Mutations in a minibinder against FtsE

The binder covers a surface of FtsE, the ATP-binding protein of bacterial cell division, where helices, a strand and adjoining loops form a nonpolar patch bordered by charged side chains.

Target sequence: MLEVSGVDKSFHLPDTGRVMVLNQVGFSLEAGTTLSITGHSGSGKTTLLSLIAGLDIPDAGEIRVNGIDICTLNEAELTRYRAASISMIFQSFHLMPHLTAAENISLPLEILRQDRIHERTQSLLEQVGLTHRARHLPGQLSGGECQRVAIARALIVEPALILADEPTGNLDTDTGKKVADLLFNLVETRRKTLVVVTHNQDLAARCRETKILSRGILA

Starting binder, 65 residues: MSEQEKEDIRLFKKFLLLVEELKKNKDNPSFVALYKDQGPEAVESLKDFPSLKEKLAKAFEKVLQ

The predicted pose of the binder on its target:
């Protein structure tokens, strides 16, 4: 499913010069498996996730998703990759504040002009336990409810790969645990592949595989 | 007015809300990561109303420079 081979990434900073963020990072992940990548803030976790998402290009190495090296894709192909093959979940919920919970979940499908949008949206609202909140705006939702909406939004397009960056990081421990239970249950039921970057060891322990990223080196 | 054109008008209004949020959050990398590609796809989804398609495309170009 996912193969990362020999990936390097550096950035040029005006005051510091070249900063190496990833150094020969490599791993593979089978389809339907869950992986956590742990490490301290600044270890390169978010950079690695951005490269897998096709949002940036590595300085060296390859990233293959379902046998396709995404580093060889042109811009139109990358846009299709990000729209069809992956979804992202962030610590910040990034809900559209003037759209209801249901409208936030359905928006990706409306953009793609897919069918059965209302039925699929209502089904996901039920699965995330938010049927009663379907017509509420994000300002009327708790943090846990907002993240459940974000999870539903990520899943409704049926991606092959889900990339989550600290998905419970804005939630208290008890709420985060319930949101994590929901995320992993939906991912496993749908046989999706999940990569989570997090410093939270309890969240990381929920994944079938764990790797540690330290100062740009994955182990 | 066809049903497709009515749907294009509804979607156009909703997609303008997306433009407004991109303007507000253009410096937030994770927000941009979620939504930057939705501009081009949203424009393409307006199949039967070319004037709305052109207006939306210009709005996204200004935001995503």
């Amino acid at each position: 499913m996912l193969e990362v081979s020999g990936v390097d990434k550096s950035f040029h900073l005006p005051d510091t010069g070249r900063v190496m963020v990833l150094n020969q990072v490599g791993f593979s992940l089978e389809a339907g498996t869950t992986l956590s990548i742990t490490g301290h803030s600044g270890s390169g976790k978010t950079t690695l996730l951005s490269l897998i998402a096709g949002l940036d290009i590595p300085d060296a190495g390859e990233i293959r998703v379902n046998g396709i090296d995404i580093c060889t894709l042109n811009e139109a192909e990358l846009t299709r990759y990000r729209a069809a093959s992956i979804s992202m979940i962030f610590q910040s919920f990034h809900l559209m504040p003037h759209l209801t919970a249901a409208e936030n979940i359905s928006l990706p499908l409306e953009i793609l002009r897919q069918d059965r949008i209302h039925e699929r949206t209502q089904s996901l609202l039920e699965q995330v336990g938010l049927t009663h909140r379907a017509r509420h705006l994000p300002g009327q939702l708790s943090g846990g409810e907002c993240q459940r909406v974000a999870i539903a939004r990520a899943l409704i397009v049926e991606p092959a790969l889900i990339l989550a960056d600290e998905p419970t990081g804005n939630l208290d421990t008890d709420t985060g645990k319930k949101v994590a239970d929901l995320l992993f249950n939906l991912v496993e039921t749908r046989r999706k592949t999940l990569v989570v970057v997090t410093h939270n060891q309890d969240l990381a322990a929920r994944c079938r595989e764990t790797k540690i990223l330290s100062r740009g080196i994955l182990a | 007015m066809s049903e497709q054109e009515k749907e294009d008008i509804r979607l156009f209004k909703k997609f303008l809300l997306l433009v407004e949020e991109l303007k507000k959050n253009k410096d937030n990398p994770s927000f941009v990561a979620l939504y930057k590609d939705q501009g081009p796809e949203a424009v393409e989804s307006l199949k039967d109303f070319p004037s709305l398609k052109e207006k939306l495309a210009k709005a996204f170009e200004k935001v995503l420079q």

Binder helix 1 runs along target Met96, Leu107 and Glu110, while helix 2 reaches from target Phe90 and His94 to Arg82 and Ile111. All structures and outcomes here come from computational prediction and assessment of the interface, not from measurement. Each mutant is built on the parent, the best design so far.

(1) D37N and A42E replace binder Asp37, which forms a salt bridge with target Arg82, and Ala42, which rests on target Ile111. Together the changes sharply decrease predicted affinity, and the parent is kept. No reliable binding arrangement emerges. Losing the charge pair or placing a carboxylate against a nonpolar side chain could each be responsible.

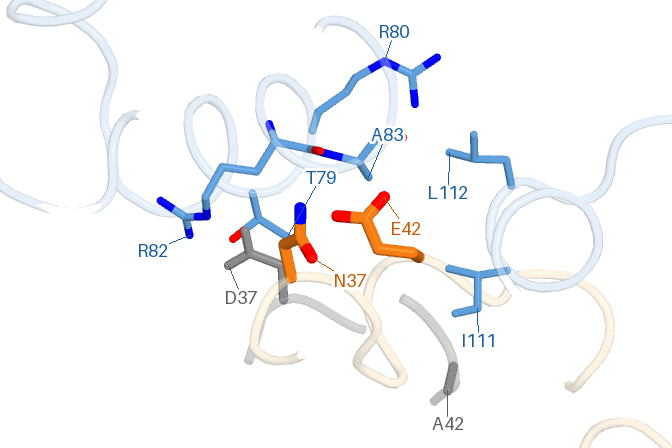
D37N and A42E near target Thr79, Arg82 and Ile111, with old side chains gray, new ones orange and target residues blue. In every panel, a dashed line is a polar contact in that particular model; the text goes by what most predictions agree on, which may be fewer bonds.

(2) D8E and Q38F alter binder Asp8, paired with target Arg113, and Gln38, which lies against target Ile111. Computed against the parent, the outcome is positive for binding, and both mutations are carried forward. Glu8 keeps the salt bridge, while Phe38 contacts target Ala83 and Pro108 as well as Ile111. The ring plausibly fills this nonpolar site better than an amide, although neither mutation is tested alone.

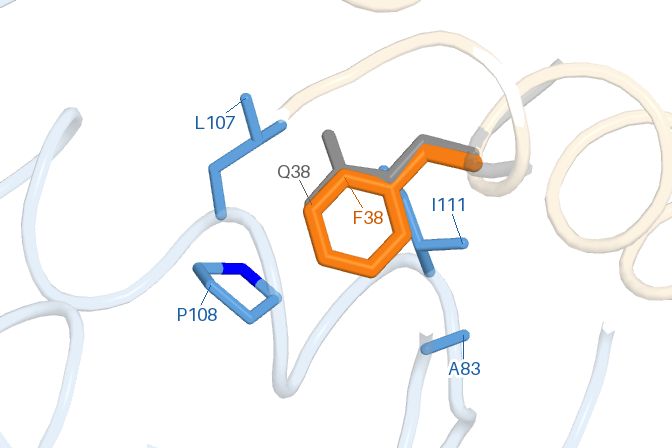
Q38F with target Ala83, Leu107, Pro108 and Ile111.

(3) L18M changes a helix 1 leucine that touches target Met96. Under this mutation, the modelled interface becomes stronger, and the mutant becomes the parent. Met18 retains that contact and extends to target Leu107 and Ile111. Its longer, flexible side chain probably reaches nonpolar surface that branched leucine cannot.

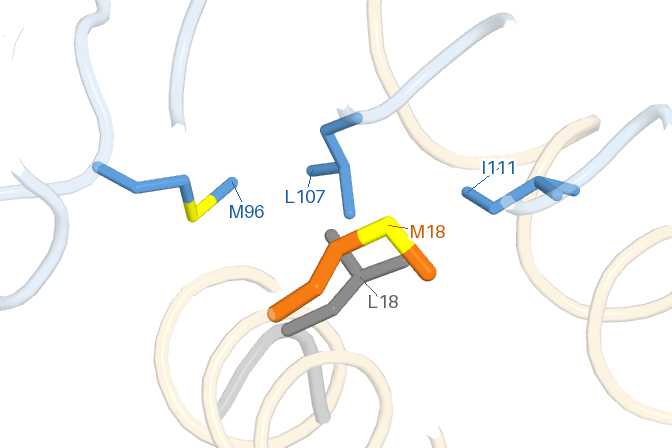
L18M with target Met96, Leu107 and Ile111.

(4) E8W and D37L replace the binder acids paired with target Arg113 and Arg82, respectively. Introducing them greatly decreases predicted affinity, and neither is kept. Trp8 only grazes Arg113, while Leu37 lies against target Leu55, Arg82, Met88 and Phe90. The added nonpolar contact apparently cannot make up for losing one or both salt bridges.

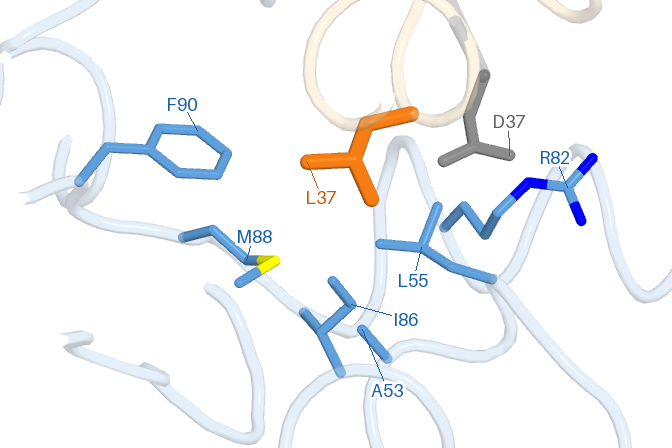
D37L near target Leu55, Arg82, Met88 and Phe90, with the old binder laid onto the new pose.

(5) D37T and E41N change binder Asp37, which contacts target Thr79 and Arg82, and Glu41, which pairs with target Arg80 and touches Leu112. For this mutant, we expect much weaker binding than the parent's, so the parent stays. Thr37 still touches Arg82 but has no charge to offer it, and Asn41 hydrogen-bonds to the Thr79 backbone. Poorer charge matching with this arginine-bearing helix is a likely cause.

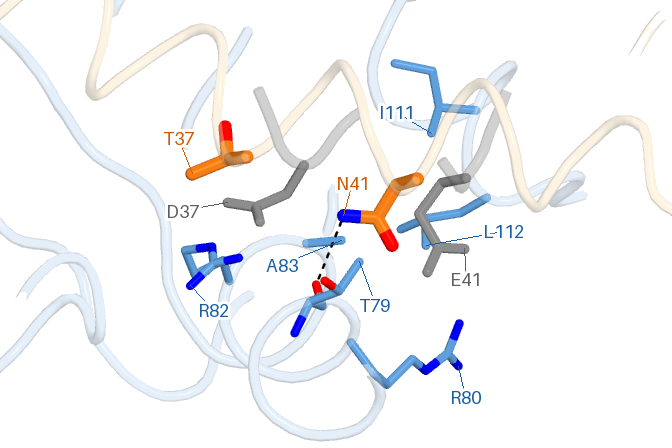
D37T and E41N with target Thr79, Arg80, Arg82 and Ala83.

(6) L46F enlarges a helix 2 residue that only brushes target Arg113. Within the binder, this change leaves predicted affinity about the same and is not adopted. Phe46 remains just as peripheral, although binder Ser45 gains a hydrogen bond to Arg113. The ring seems to have little target surface within reach.

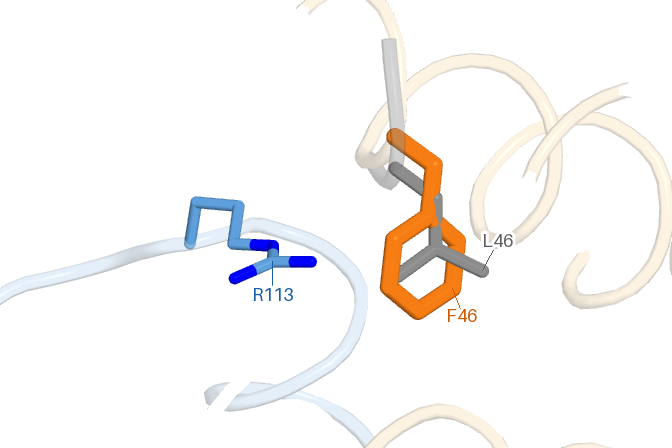
L46F with target Arg113.

(7) L17F and E41K alter binder Leu17, at the fringe of target His98 and Leu99, and Glu41, the partner of target Arg80. The computed outcome is strongly negative for binding, and the parent stands. The binder shifts, with Phe17 on His98 and Lys41 against target Thr79, Arg82, Ala83 and Ile111. Binder Phe15 loses contact with target Leu107 and Glu110. A positive charge near the arginines, or the bulkier ring, may displace the helices.

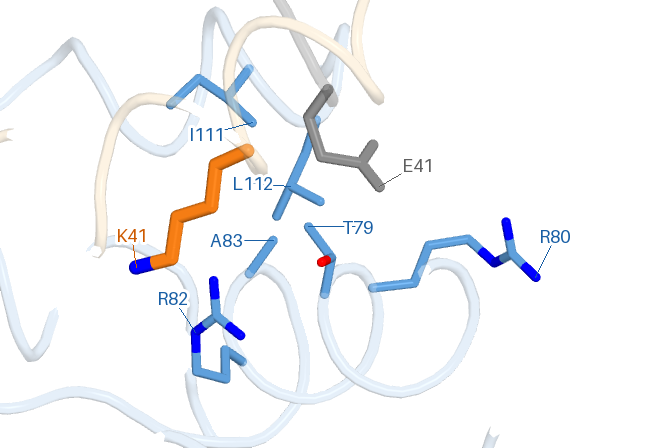
E41K with target Thr79, Arg80, Arg82, Ala83 and Ile111.

(8) V32M and P40K replace binder Val32, which has no consistent target contact, and Pro40, which touches target Thr79. Under these mutations, the predicted interface becomes stronger, and both enter the parent. Met32 also lacks a consistent contact. Lys40 keeps the Thr79 contact and forms a salt bridge with target Glu75, though it lies near the like charge of Arg82. The gain could reflect this bridge, removal of a proline from helix 2, or methionine's greater helix preference.

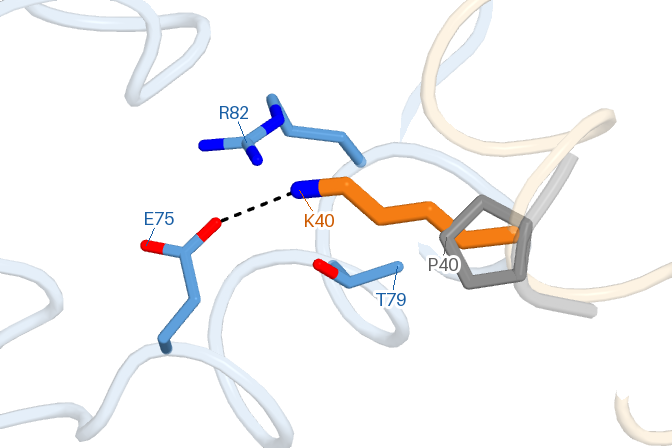
P40K with target Glu75, Thr79 and Arg82.

(9) F31R and L34A change binder Phe31, which covers target His94 and Met96, and Leu34, which sits on target Met88, Phe90 and His94. For this mutant, expected binding is far weaker than the parent's, and it is discarded. The binder cannot be placed with confidence. Adding a charge and shrinking a side chain over this largely nonpolar patch probably disrupts packing, in unknown shares.

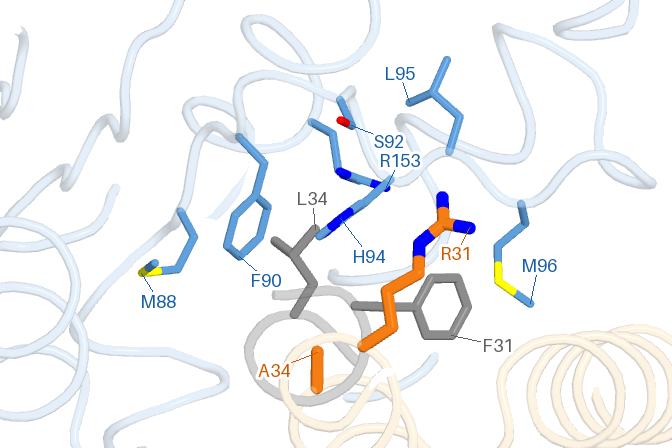
F31R and L34A with target Met88, Phe90, His94 and Met96.

(10) L11N and K40Y replace binder Leu11, which touches target Glu110, and Lys40, paired with target Glu75. Introducing them leaves predicted affinity essentially unchanged, and the parent is retained. Asn11 and Tyr40 make only glancing contacts, and binder Arg10 loses its bridge to Glu110. These interactions appear dispensable, which argues against the Glu75 bridge as the main source of the gain in mutant 8.

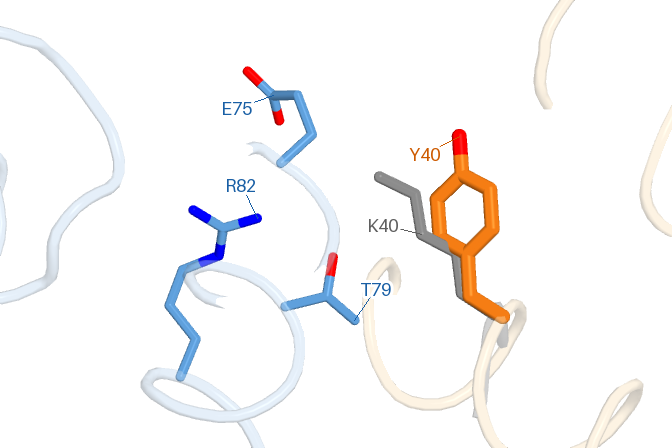
K40Y with target Glu75, Thr79 and Arg82.

(11) F15L and L34P alter binder Phe15, which lies across target Leu107, Glu110 and Ile111, and Leu34, on target Met88, Phe90 and His94. Under this pair, the modelled interface becomes much weaker, and neither is kept. Of those contacts, Leu15 retains only Ile111 and Pro34 only Phe90. Both helices lose packing, and proline, which lacks a backbone amide hydrogen, may also distort helix 2.

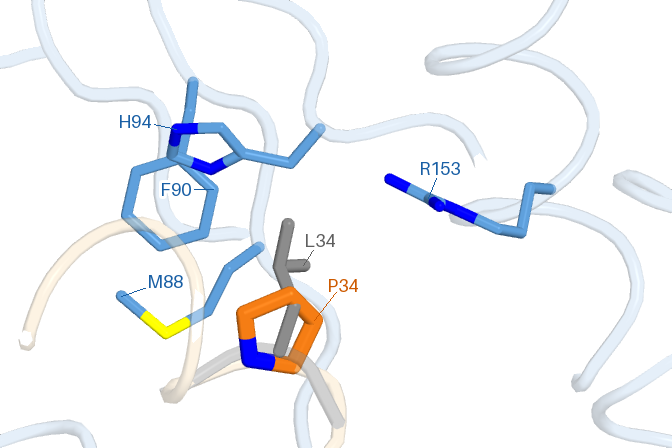
L34P with target Met88, Phe90, His94 and Arg153.

(12) E41A shortens the binder glutamate paired with target Arg80. The change does not appreciably alter predicted affinity, and the parent stays. Ala41 loses the bridge and only skims target Ile111. That bridge thus seems to contribute little, so the losses in mutants 5 and 7 more likely arise from the accompanying mutations or the particular residues placed at position 41.

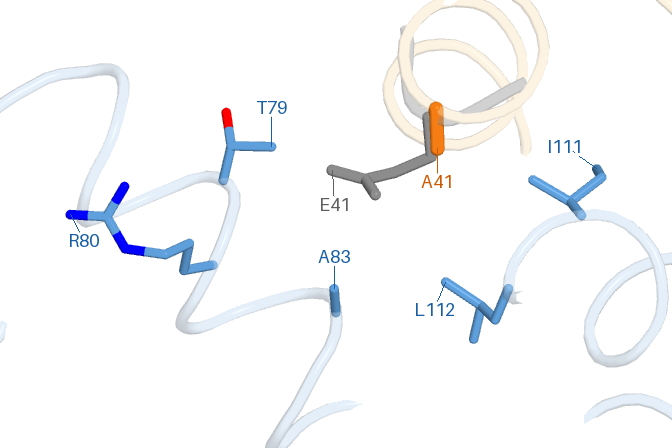
E41A with target Thr79, Arg80 and Ile111.

(13) K14D and K40Y replace binder Lys14, which bridges target Glu103 and Glu110 while lying along Leu99 and Leu107, and Lys40, the partner of target Glu75. Computed against the parent, the outcome is strongly negative for binding, and the mutant is dropped. No dependable pose results. Because K40Y is tolerated in mutant 10, the likely cause is Asp14, which would face repulsion from both glutamates that Lys14 engages.

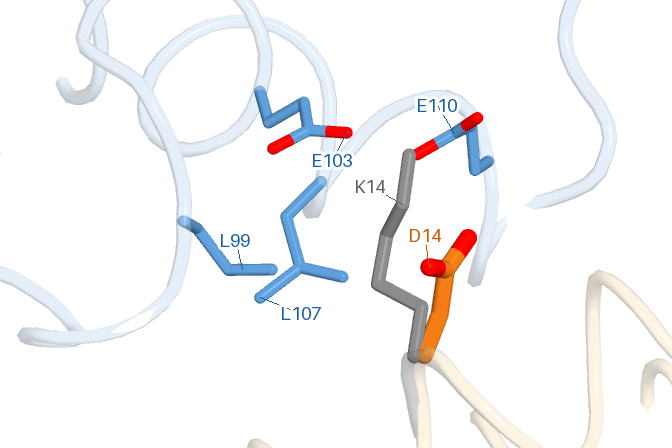
K14D near target Leu99, Glu103, Leu107 and Glu110, with the mutant laid onto the parent's pose.

(14) F31L changes the binder phenylalanine that touches target His94 and Met96 and makes a backbone hydrogen bond to His94. Under F31L, the predicted interface becomes neither clearly stronger nor weaker, and Phe31 stays. Leu31 still touches His94 but loses the hydrogen bond and the Met96 contact, while binder Asp37 gains a hydrogen bond to target Thr79. A smaller nonpolar side chain apparently suffices here.

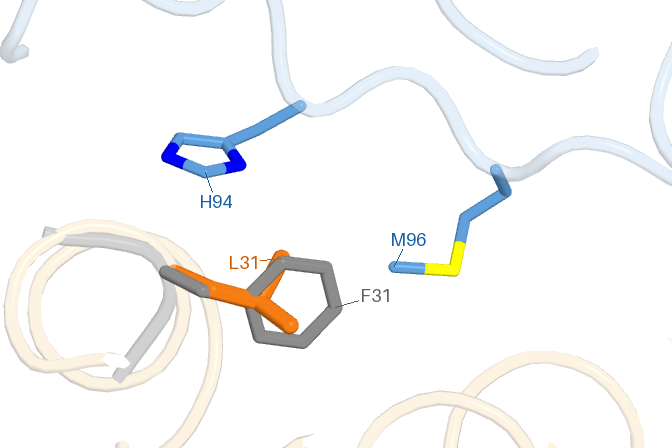
F31L with target His94 and Met96.

(15) F15W and F38P replace binder Phe15, on target Leu107, Glu110 and Ile111, and Phe38, among target Ala83, Pro108, Ile111 and Leu112. Introducing them greatly decreases predicted affinity, and the parent is kept. Trp15 retains Leu107 and Ile111, Pro38 reaches only Ile111, and binder Glu8 loses its salt bridge. Proline probably leaves the ring's site unfilled and strains helix 2, though tryptophan's bulk may contribute.

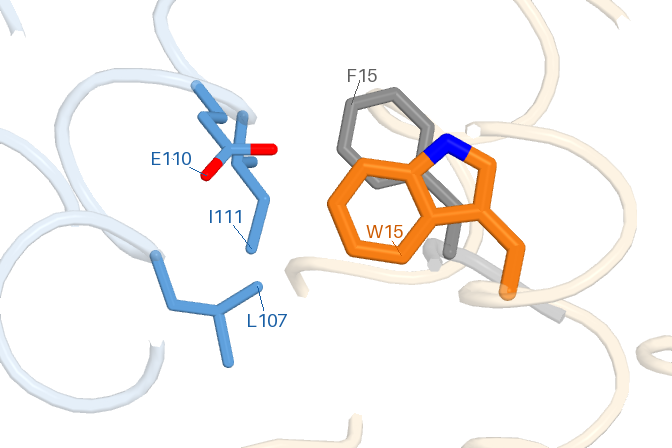
F15W with target Leu107, Glu110 and Ile111.

(16) A33V enlarges a binder alanine that touches target Leu55 and Phe90. For this mutant, we expect binding on par with the parent's, and it is not carried forward. Val33 meets the same target residues, suggesting that its extra methyl groups fit but add little useful contact.

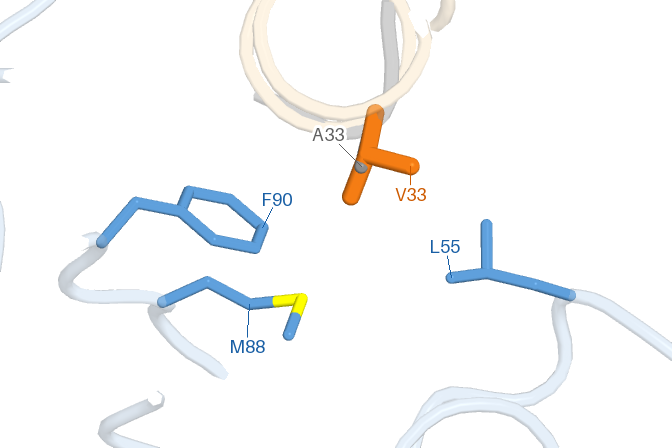
A33V with target Leu55, Met88 and Phe90.

(17) S30T and Y35R alter binder Ser30, hydrogen-bonded to target His94, and Tyr35, which lies on target His94 and Met96 and hydrogen-bonds to Arg153 and the His94 backbone. These changes sharply decrease predicted affinity and are not kept. The binder's position becomes uncertain. Threonine preserves a hydroxyl, so the likelier cause is exchanging the tyrosine for a positive charge near Arg153, although the effects are not separated.

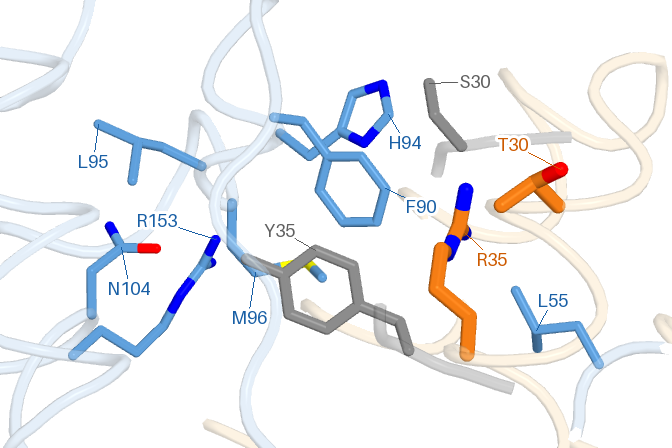
S30T and Y35R with target Phe90, His94, Met96 and Arg153.

(18) S30L replaces the binder serine that touches target Phe90 and hydrogen-bonds to His94. Computed against the parent, the outcome is negative for binding, and Ser30 stays. Leu30 contacts both target residues but cannot make the side-chain hydrogen bond, and binder Phe31 loses its backbone bond to His94. Since mutant 14 tolerates the latter loss, the missing hydroxyl or added bulk is the more plausible cause.

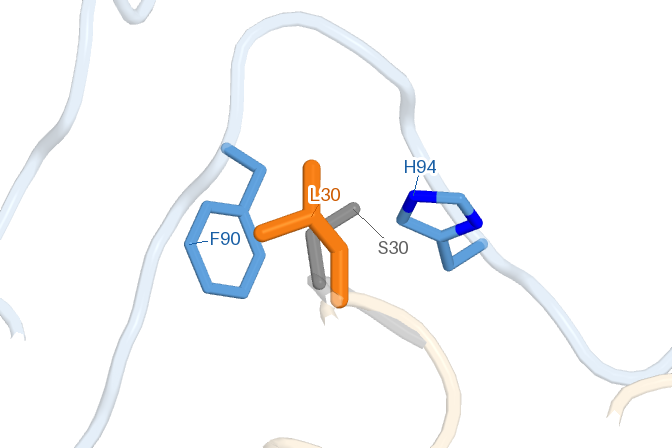
S30L with target Phe90 and His94.

The best design overall is mutant 8, which carries D8E, L18M, V32M, Q38F and P40K. Its interface is modelled with confidence, and its predicted binding is far better than that of the starting design.

Final sequence: MSEQEKEEIRLFKKFLLMVEELKKNKDNPSFMALYKDFGKEAVESLKDFPSLKEKLAKAFEKVLQ

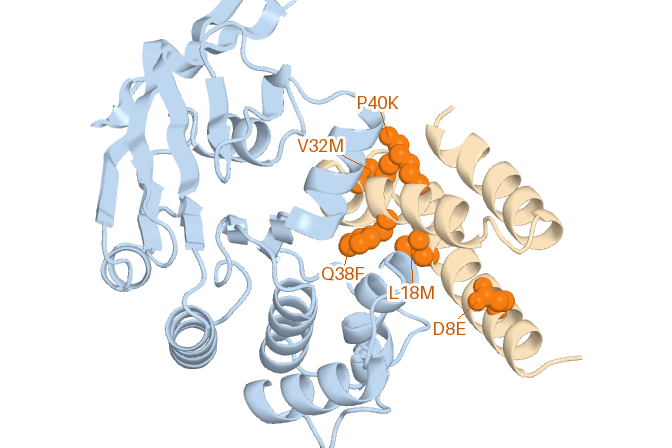
The final complex, with the target pale blue, the binder pale orange and side chains that differ from the start as orange spheres.

Against FtsE, the predictions favor large nonpolar side chains around target Leu107 and Ile111. Methionine at binder position 18 has the most direct support, while the evidence for phenylalanine at 15 and 38 comes from paired mutations. Around target Phe90 and His94, they favor a small hydrogen-bonding residue at binder position 30, phenylalanine or leucine at 31 and, again from paired mutations, leucine at 34 and tyrosine at 35.

The charges that appear to matter most are binder Lys14, between target Glu103 and Glu110, and binder Asp37, beside target Arg82. Binder positions 11, 33, 40, 41 and 46 each accept a substitution with little predicted effect. The predictions disfavor designs that reverse the charge at 14, neutralize 37, put proline at 34 or 38, or bring new charges onto the nonpolar patch, and they suggest caution with positive charge at 35 or 41, near the target's arginines.